# Ranked variants of an antibody Fv against a histidine kinase

The target was a histidine kinase from Pseudomonadota, possibly a single domain of it.

Target sequence: MRSAPPQILYIEDNPVNQLVVEELVAQRPHLQLSCSPDGASGLEAARRQHPQLILLDMQLPDMDGYEVMRLLQADALTAGIPCIALSANAMPEDIRRALAAGFAAYWTKPIDFKAFLAGLDERFPADA

Starting Fv, with each chain numbered sequentially: VH: QVQLVQSGAEVKKPGASVKVSCKAFGYISDNNIIHWVRQAPGQGLEWVGWILLQLGLINYAQKFQGRVTMTRDTSISTAYMELSRLRSDDTAVYYCARLDLEYNPLEIWGQGTMVTVSS VL: DIQMTQSPSSVSASVGDRVTIACRASESVRSWLNWYQQRPGKAPQLLIYAVSNLQSGVPSRFSGSGSGTDFTLTINSLQPEDFATYYCQQGYDTSTTFGGGTKLEIK

Folding the sequences together gives this model.
């Protein structure tokens, strides 16, 4: 008997990236994924859905990922949700800044599929 | 950096099939999406579809549904496009191009493969 | 599918002229509008991505503008190598589409 499926919210404006991540997460049938196309809709979805993890593209059309993170942390309904930054910027100072801002991890783009799934497996192991 | 090299020109009769290959050289990420775009003589660019090499996820233009099949061989970093039941209006140069996931432009293009369909 | 309409279909101009090419989408593509240059007998090459960002190696005489449904490519002070066909492309949908092209010819 399995608990309710962990909910992952992916905040990403690129619809091709959304399809790719949906296909990746579908390889883990115990996980649920939803996508939001911008920061504003992502914040609303986080409040409504109470996901167990947020995957946040740092480059969004309406606000930067640090603003999204600040707003998540300022709201009691969402402040405790772990948030992983996704970014094409791989400089060590970009990574350090994101971790200092409270992101649980920093994953670089383009997405490494094996590492992505391993990261989800560590956080949400399938029940025996 | 990344380079796409396509198979050579093909001459086919109406009703036949053609399979064009596109081999990627250089650094290749897991998220390697190859588009196919064709251009009839004197005409514009027409999108045929795309394939994600690592997972085989496909998306075809509605016009080509039922006639096009996109496959890959990840061991040699190669995408394939097969078009069946060829007609004379399928005569075109067929390009492969690699998607850049920032705003989805087609950043890198193959040299093109001329496919001629004549009786 | 999102339909992309380019105008004009062809334009004649002289070296040194300023040329503008329009691209209109049937529905909003936000900033997901890219431009390509195709010289005769060659594959297309990415020129501008996301409306206004020049691809590496593209001269500053090229510029792009617009948002939503209406976009413009501008070439200032035309050079002989700029006589080519130009295409817009929307990357907003998973089923991408191209404009019909604009052929730029020497007068």
């Amino acid at each position: 008997m399995r608990s309710a499926p962990p909910q992952i919210l992916y905040i990403e404006d690129n619809p091709v990236n959304q399809l790719v991540v949906e296909e990746l997460v579908a390889q883990r049938p115990h996980l649920q994924l939803s996508c939001s196309p911008d920061g504003a809709s992502g914040l609303e979805a986080a409040r409504r859905q109470h996901p167990q993890l947020i995957l946040l593209d740092m480059q969004l059309p309406d606000m930067d990922g640090y603003e999204v993170m600040r707003l998540l942390q300022a709201d009691a309904l969402t402040a405790g949700i772990p948030c992983i930054a996704l970014s094409a910027n791989a400089m060590p100072e970009d990574i350090r800044r994101a971790l200092a801002a409270g992101f649980a991890a920093y994953w670089t783009k383009p997405i490494d599929f094996k590492a992505f799934l391993a990261g989800l497996d560590e956080r949400f192991p399938a029940d025996a | 950096q990344v380079q796409l090299v396509q198979s050579g020109a093909e001459v086919k009769k109406p009703g036949a099939s053609v399979k064009v290959s596109c081999k990627a050289f250089g650094y290749i990420s897991d998220n390697n999406i190859i588009h196919w775009v064709r251009q009839a003589p004197g005409q514009g660019l027409e999108w045929v579809g795309w394939i994600l090499l690592q997972l085989g996820l496909i998306n075809y233009a509605q016009k080509f549904q039922g006639r096009v099949t996109m496959t890959r061989d990840t061991s040699i970093s190669t995408a394939y496009m097969e078009l069946s039941r060829l007609r004379s209006d399928d005569t075109a140069v067929y390009y492969c191009a690699r998607l850049d996931l920032e705003y989805n432009p087609l950043e890198i293009w193959g040299q093109g493969t001329m496919v001629t369909v004549s009786s | 599918d999102i339909q992309m309409t380019q105008s004009p279909s062809s334009v004649s101009a002289s070296v040194g002229d300023r040329v503008t090419i329009a691209c209109r989408a049937s529905e909003s593509v936000r900033s997901w509008l890219n431009w390509y240059q195709q010289r005769p007998g060659k594959a297309p090459q990415l020129l501008i991505y996301a409306v206004s960002n020049l691809q590496s190696g593209v001269p500053s005489r090229f510029s792009g503008s617009g948002s939503g449904t209406d976009f413009t490519l501008t070439i200032n002070s035309l050079q002989p190598e700029d006589f080519a066909t130009y295409y817009c492309q929307q990357g907003y949908d998973t089923s991408t589409t191209f404009g019909g092209g604009t052929k730029l010819e020497i007068k």

All structures and binding outcomes here were computational predictions, and none was measured.

## Heavy-chain loops CDR-H3 and CDR-H1

Round 1 made heavy-chain p.Asn104Leu in CDR-H3, where the asparagine had hydrogen-bonded to target Asn14 and rested against Val16. The edit was predicted to destabilize the complex relative to the starting design. The variant could not be placed reliably, but leucine has no amide, so loss of the hydrogen bond was a likely cause.

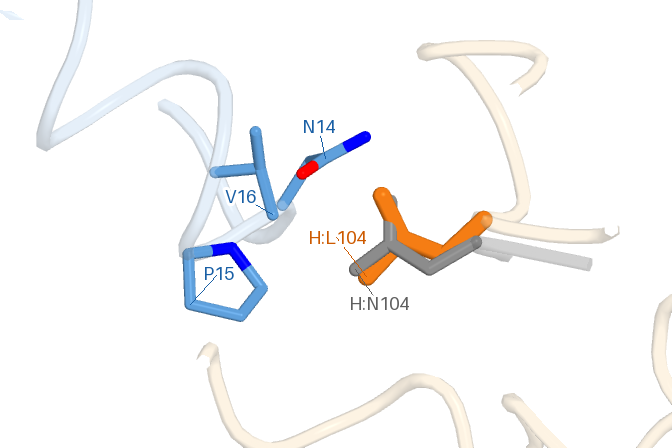
Heavy-chain p.Asn104Leu is shown with the old side chain in gray, the new one in orange, and target Asn14, Pro15 and Val16 in blue. These views use one predicted model apiece and draw its polar contacts as dashes; the text goes by what most predictions agree on, which may be fewer bonds.

In round 2, heavy-chain p.Asp30Trp replaced a CDR-H1 aspartate that touched target Phe113 and hydrogen-bonded to its backbone, despite lying near the like charge of target Asp112. A large destabilization was predicted, with no dependable binding geometry. Any relief of charge repulsion was probably outweighed by the lost hydrogen bond or the bulk of the indole.

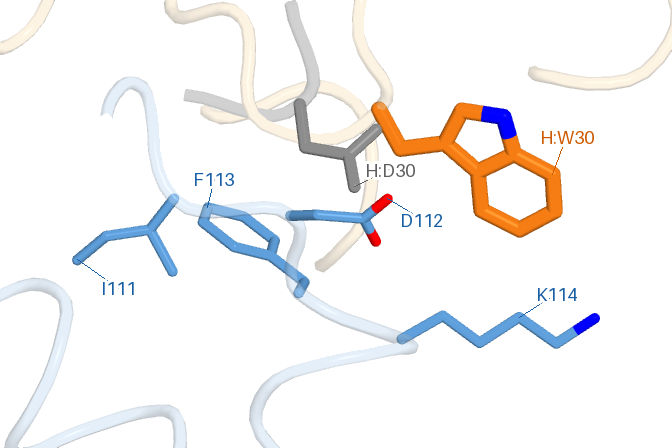
Heavy-chain p.Asp30Trp is shown with target Ile111, Asp112, Phe113 and Lys114.

Round 3 tested heavy-chain p.Leu99Ile at a CDR-H3 leucine that lay against target Val16. Predicted stability was about the same, and leucine was retained. Isoleucine made no consistent target contact, and the heavy chain lost its hydrogen bonds to target Asn14 and its Leu57 contact with target Glu23. In possible compensation, light-chain Arg30 reached target Pro61, and heavy-chain Glu102 formed a salt bridge with target Lys109, though it also approached the like-charged Asp57.

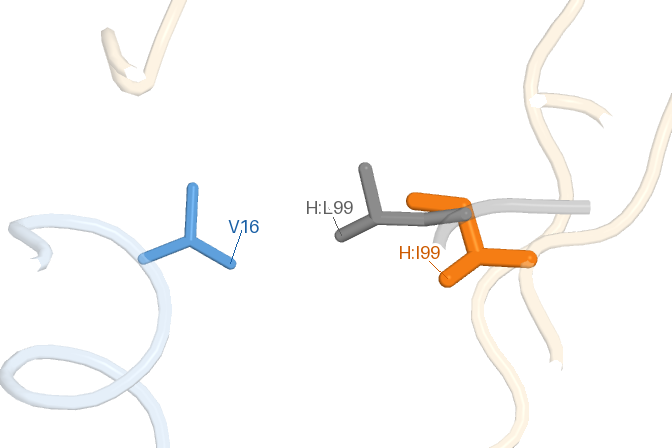
Heavy-chain p.Leu99Ile is shown with target Val16.

Heavy-chain p.Leu101Ile, in round 4, altered a CDR-H3 residue whose backbone hydrogen-bonded to target Asn14. It was predicted to leave stability essentially unchanged and was not kept. Isoleucine only grazed Asn14, and the contacts did not explain why this cost so little.

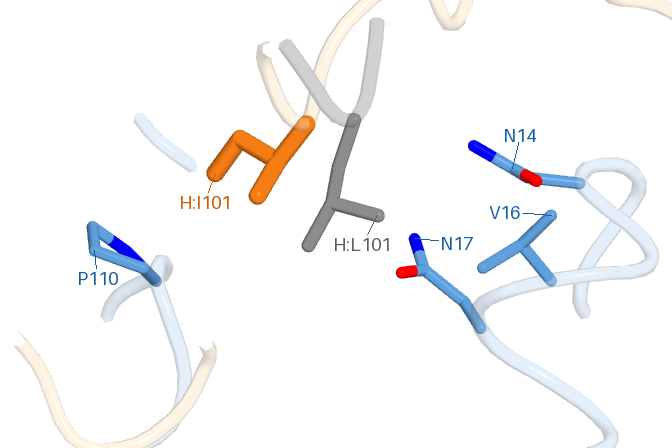
Heavy-chain p.Leu101Ile is shown with target Asn14, Val16, Asn17 and Pro110.

## CDR-H2 beside target Phe113

Round 5 introduced heavy-chain p.Leu52Thr where leucine had packed against Val20 and Phe113, both in target helices. This was predicted to destabilize the complex strongly. No trustworthy placement emerged, but a shorter, more polar side chain would probably cover this hydrophobic surface poorly.

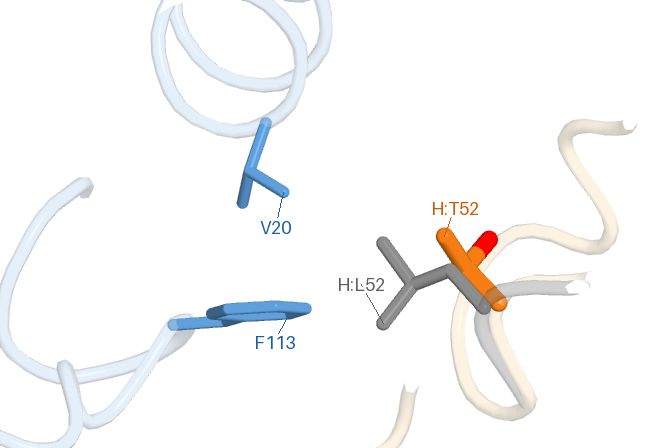
Heavy-chain p.Leu52Thr is overlaid on the earlier design's pose, with target Val20 and Phe113.

In round 6, heavy-chain p.Leu52Tyr put an aromatic ring at the same contact with target Val20 and Phe113. The prediction was again a large destabilization, and the binding mode was uncertain. Together with threonine, this suggested that the site favored a nonpolar side chain of about leucine's size.

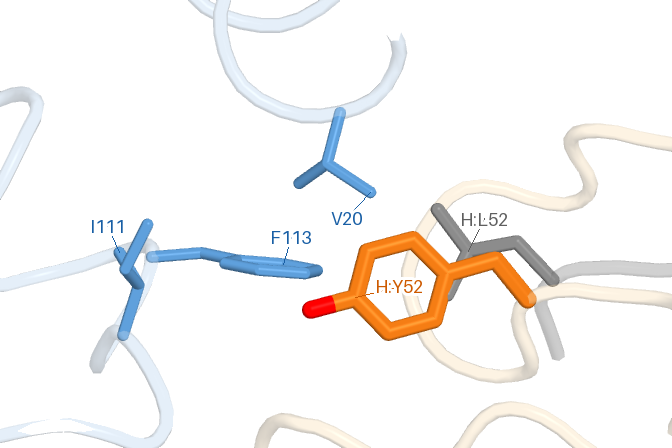
Heavy-chain p.Leu52Tyr is shown with target Val20, Ile111 and Phe113.

Round 7 made heavy-chain p.Gln54Ile at a glutamine that leaned on target Phe113. The complex was predicted to be greatly destabilized. New contacts could not be assigned, although a stiff, beta-branched side chain may have suited this loop less well than flexible, polar glutamine.

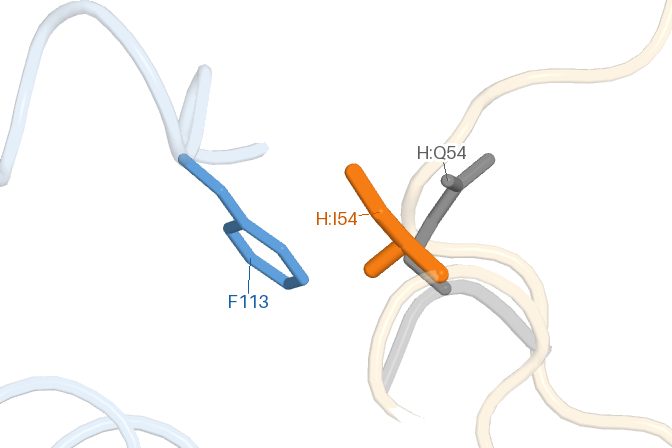
Heavy-chain p.Gln54Ile is shown with target Phe113.

## CDR-H3 and CDR-L3 at the interface edge

Round 8 examined heavy-chain p.Glu102Ser in CDR-H3, where glutamate had only brushed target Gln59 and Ala88. The edit was predicted to destabilize the complex, leaving the starting Fv as the best design so far. The variant had no reliable placement. Loss of attraction to target Lys109, which this glutamate had reached in round 3, was one possible reason.

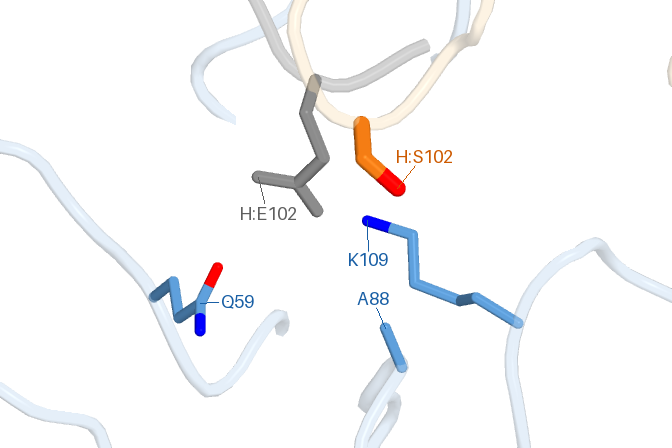
Heavy-chain p.Glu102Ser is overlaid on the earlier design's pose, with target Gln59, Ala88 and Lys109.

In round 9, light-chain p.Tyr92His replaced a CDR-L3 tyrosine in marginal contact with target Pro15. It was predicted to stabilize the complex greatly, and the variant became the best design so far. Histidine touched Pro15 just as lightly, but light-chain Arg30 gained a salt bridge with target Asp13. The benefit may therefore have been indirect, through the arrangement of the light-chain loops.

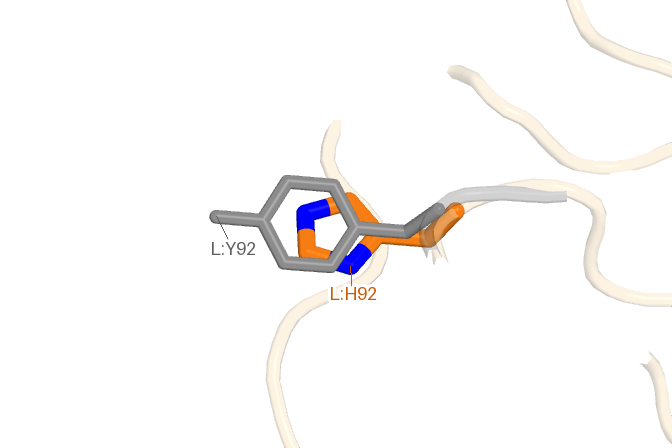
Light-chain p.Tyr92His is shown with no target residue near enough to draw.

## Heavy-chain contacts around target Phe113

Round 10 added heavy-chain p.Asn31Thr in CDR-H1, where asparagine had sat against target Phe113. Stabilization was predicted, and the edit was carried forward with light-chain His92. Threonine kept the same partner, so the contacts alone did not explain the gain. Its methyl group may have been a better neighbor for the aromatic ring than an amide.

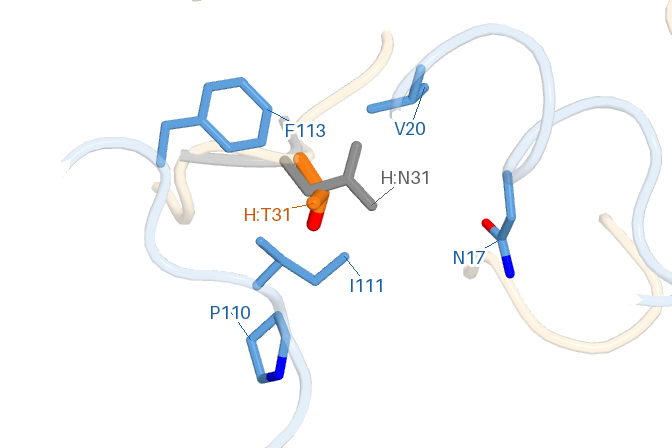
Heavy-chain p.Asn31Thr is shown with target Asn17, Val20, Pro110, Ile111 and Phe113.

Heavy-chain p.Leu55Val, in round 11, shortened a CDR-H2 side chain that spanned target Glu23, Leu24 and Phe113. Compared with the best design so far, it was predicted to destabilize the complex severely. Valine retained only Phe113, so lost reach to the helix bearing Glu23 and Leu24 was the likely cause. A new contact between heavy-chain Thr31 and target Ile111 apparently did not compensate.

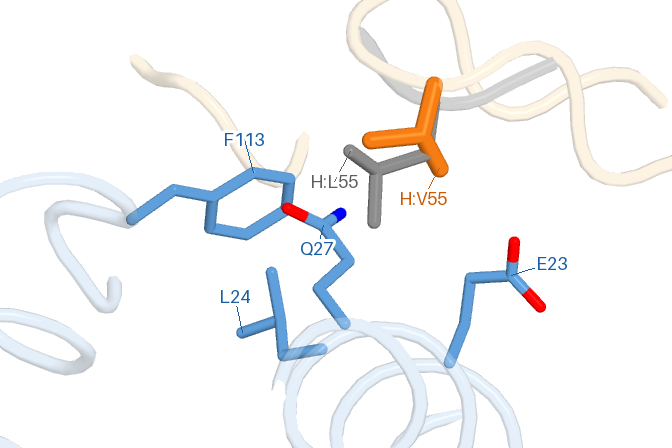
Heavy-chain p.Leu55Val is shown with target Glu23, Leu24, Gln27 and Phe113.

## Peripheral positions in CDR-L3 and CDR-H3

Round 12 tested light-chain p.Asp93Trp at a CDR-L3 aspartate that skimmed target Pro15 and Val16. The edit was predicted to destabilize the complex and was dropped. Tryptophan made the same faint contacts, which suggested that it removed a charge and added bulk without useful packing.

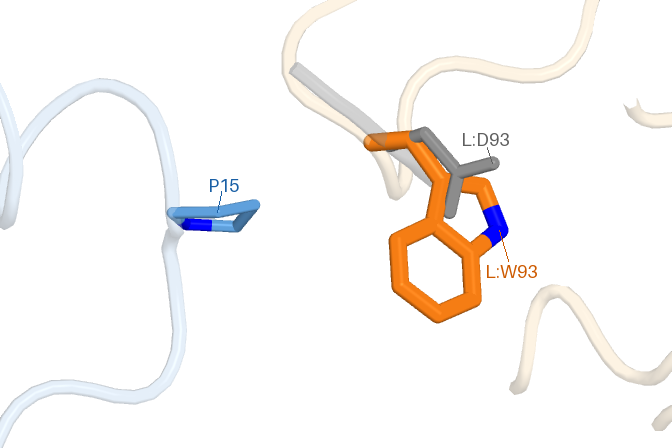
Light-chain p.Asp93Trp is shown with target Pro15.

In round 13, heavy-chain p.Pro105Ser changed a CDR-H3 proline with no persistent target contact. Predicted to stabilize the complex, it joined the two retained edits in the best design so far. Serine also lacked a regular partner, and the salt bridge from light-chain Arg30 to target Asp13 disappeared, so the contacts did not account for the gain. Releasing the proline's backbone constraint may have let the loop settle more favorably.

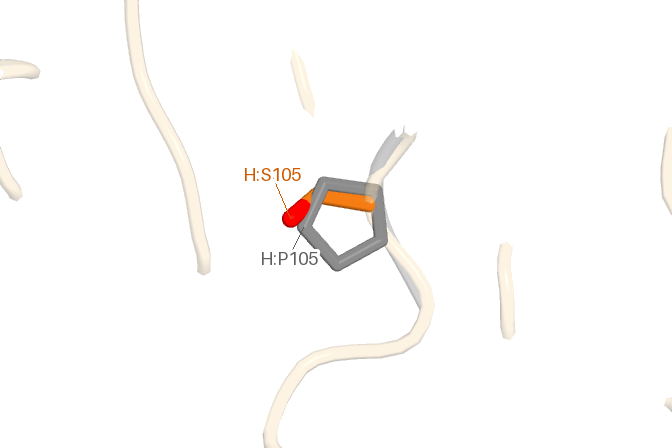
Heavy-chain p.Pro105Ser is shown with no target residue near enough to draw.

## CDR-H1 and CDR-H2 at the hydrophobic patch

Round 14 made heavy-chain p.Thr31Ile at the threonine adjoining target Phe113. Strong destabilization was predicted, and threonine stayed. Isoleucine contacted target Ile111 as well as Phe113, but heavy-chain Ser29 lost touch with target Pro110. The larger side chain may have displaced CDR-H1, or the threonine hydroxyl may have mattered.

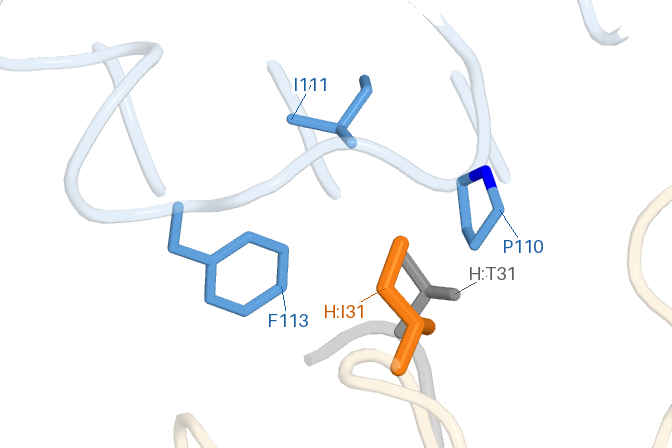
Heavy-chain p.Thr31Ile is shown with target Pro110, Ile111 and Phe113.

In round 15, heavy-chain p.Gln54Gly removed the glutamine side chain lying on target Phe113. This was predicted to destabilize the complex. Glycine scarcely reached Phe113, and heavy-chain Ser29 parted from target Pro110. Heavy-chain Asp30 lost both its hydrogen bond to the Phe113 backbone and its unfavorable proximity to target Asp112. Glutamine may thus have helped seat both loops in a way that neither glycine nor isoleucine could.

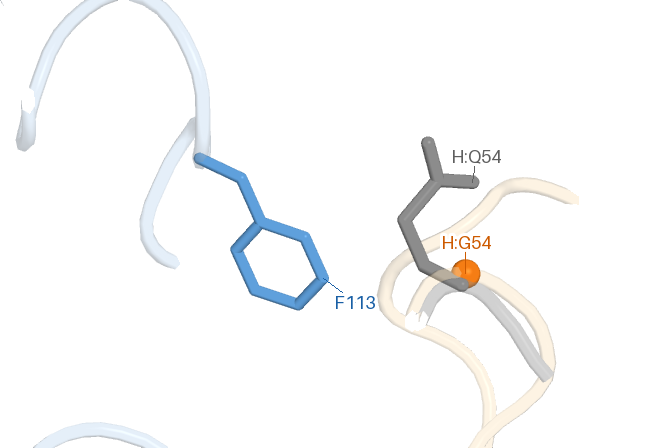
Heavy-chain p.Gln54Gly is shown with target Phe113.

Round 16 introduced heavy-chain p.Leu55Phe at the leucine bridging target Glu23, Leu24 and Phe113. The complex was predicted to be destabilized, and leucine was kept. Phenylalanine preserved those contacts and added target Gln27, so lost partners could not explain the result. Taken with valine, it suggested that shape mattered here as well as reach.

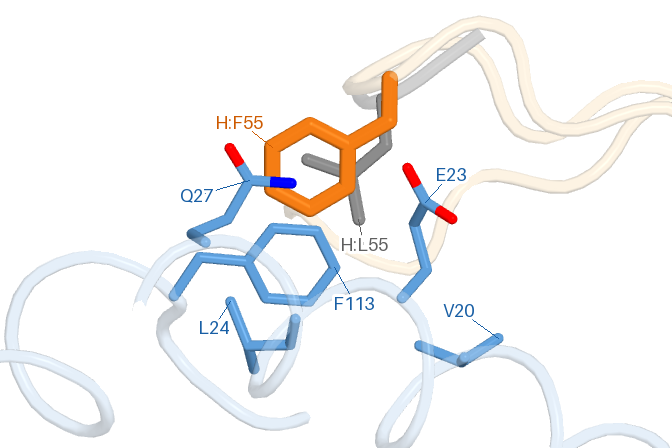
Heavy-chain p.Leu55Phe is shown with target Val20, Glu23, Leu24, Gln27 and Phe113.

## The whole interface

The top-ranked design combined light-chain p.Tyr92His with heavy-chain p.Asn31Thr and p.Pro105Ser. Together these edits were predicted to stabilize the complex greatly relative to the start, and the interface was modelled with confidence.

Final Fv: VH: QVQLVQSGAEVKKPGASVKVSCKAFGYISDTNIIHWVRQAPGQGLEWVGWILLQLGLINYAQKFQGRVTMTRDTSISTAYMELSRLRSDDTAVYYCARLDLEYNSLEIWGQGTMVTVSS VL: DIQMTQSPSSVSASVGDRVTIACRASESVRSWLNWYQQRPGKAPQLLIYAVSNLQSGVPSRFSGSGSGTDFTLTINSLQPEDFATYYCQQGHDTSTTFGGGTKLEIK

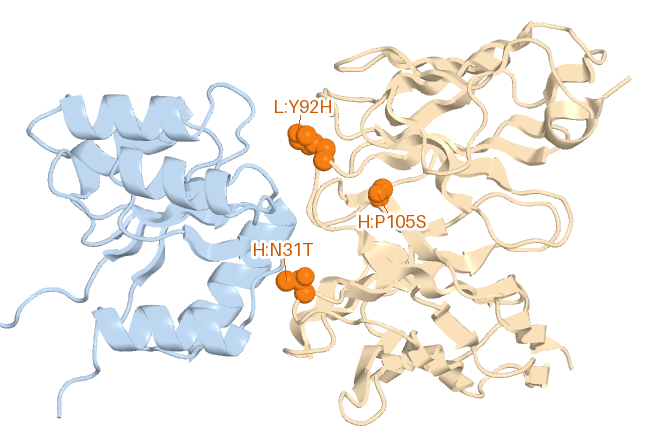
The final complex is shown with the target in pale blue, the binder in pale orange, and side chains that differ from the start as orange spheres.

The predictions favored a binder that fitted closely around target Phe113 and the helix running through Val20 and Leu24. On the heavy chain, this meant leucine at positions 52 and 55, glutamine at 54, compact threonine at 31 and a hydrogen-bonding aspartate at 30. Near target Asn14, they favored the amide of heavy-chain Asn104, while positions 99 and 101 accepted leucine or isoleucine. Heavy-chain Trp50 and Leu57 and light-chain Trp32 and Thr94 also covered the target from Asn14 to Glu23, but were not varied.

At the periphery, the predictions preferred light-chain His92 and Asp93 and heavy-chain Glu102 and Ser105, despite little direct contact. They disfavored bulky aromatics at heavy-chain 30, 52 and 55 or light-chain 93, isoleucine at heavy-chain 31 or 54, and shortened CDR-H2 side chains. Touching more of the target did not by itself improve predicted stability.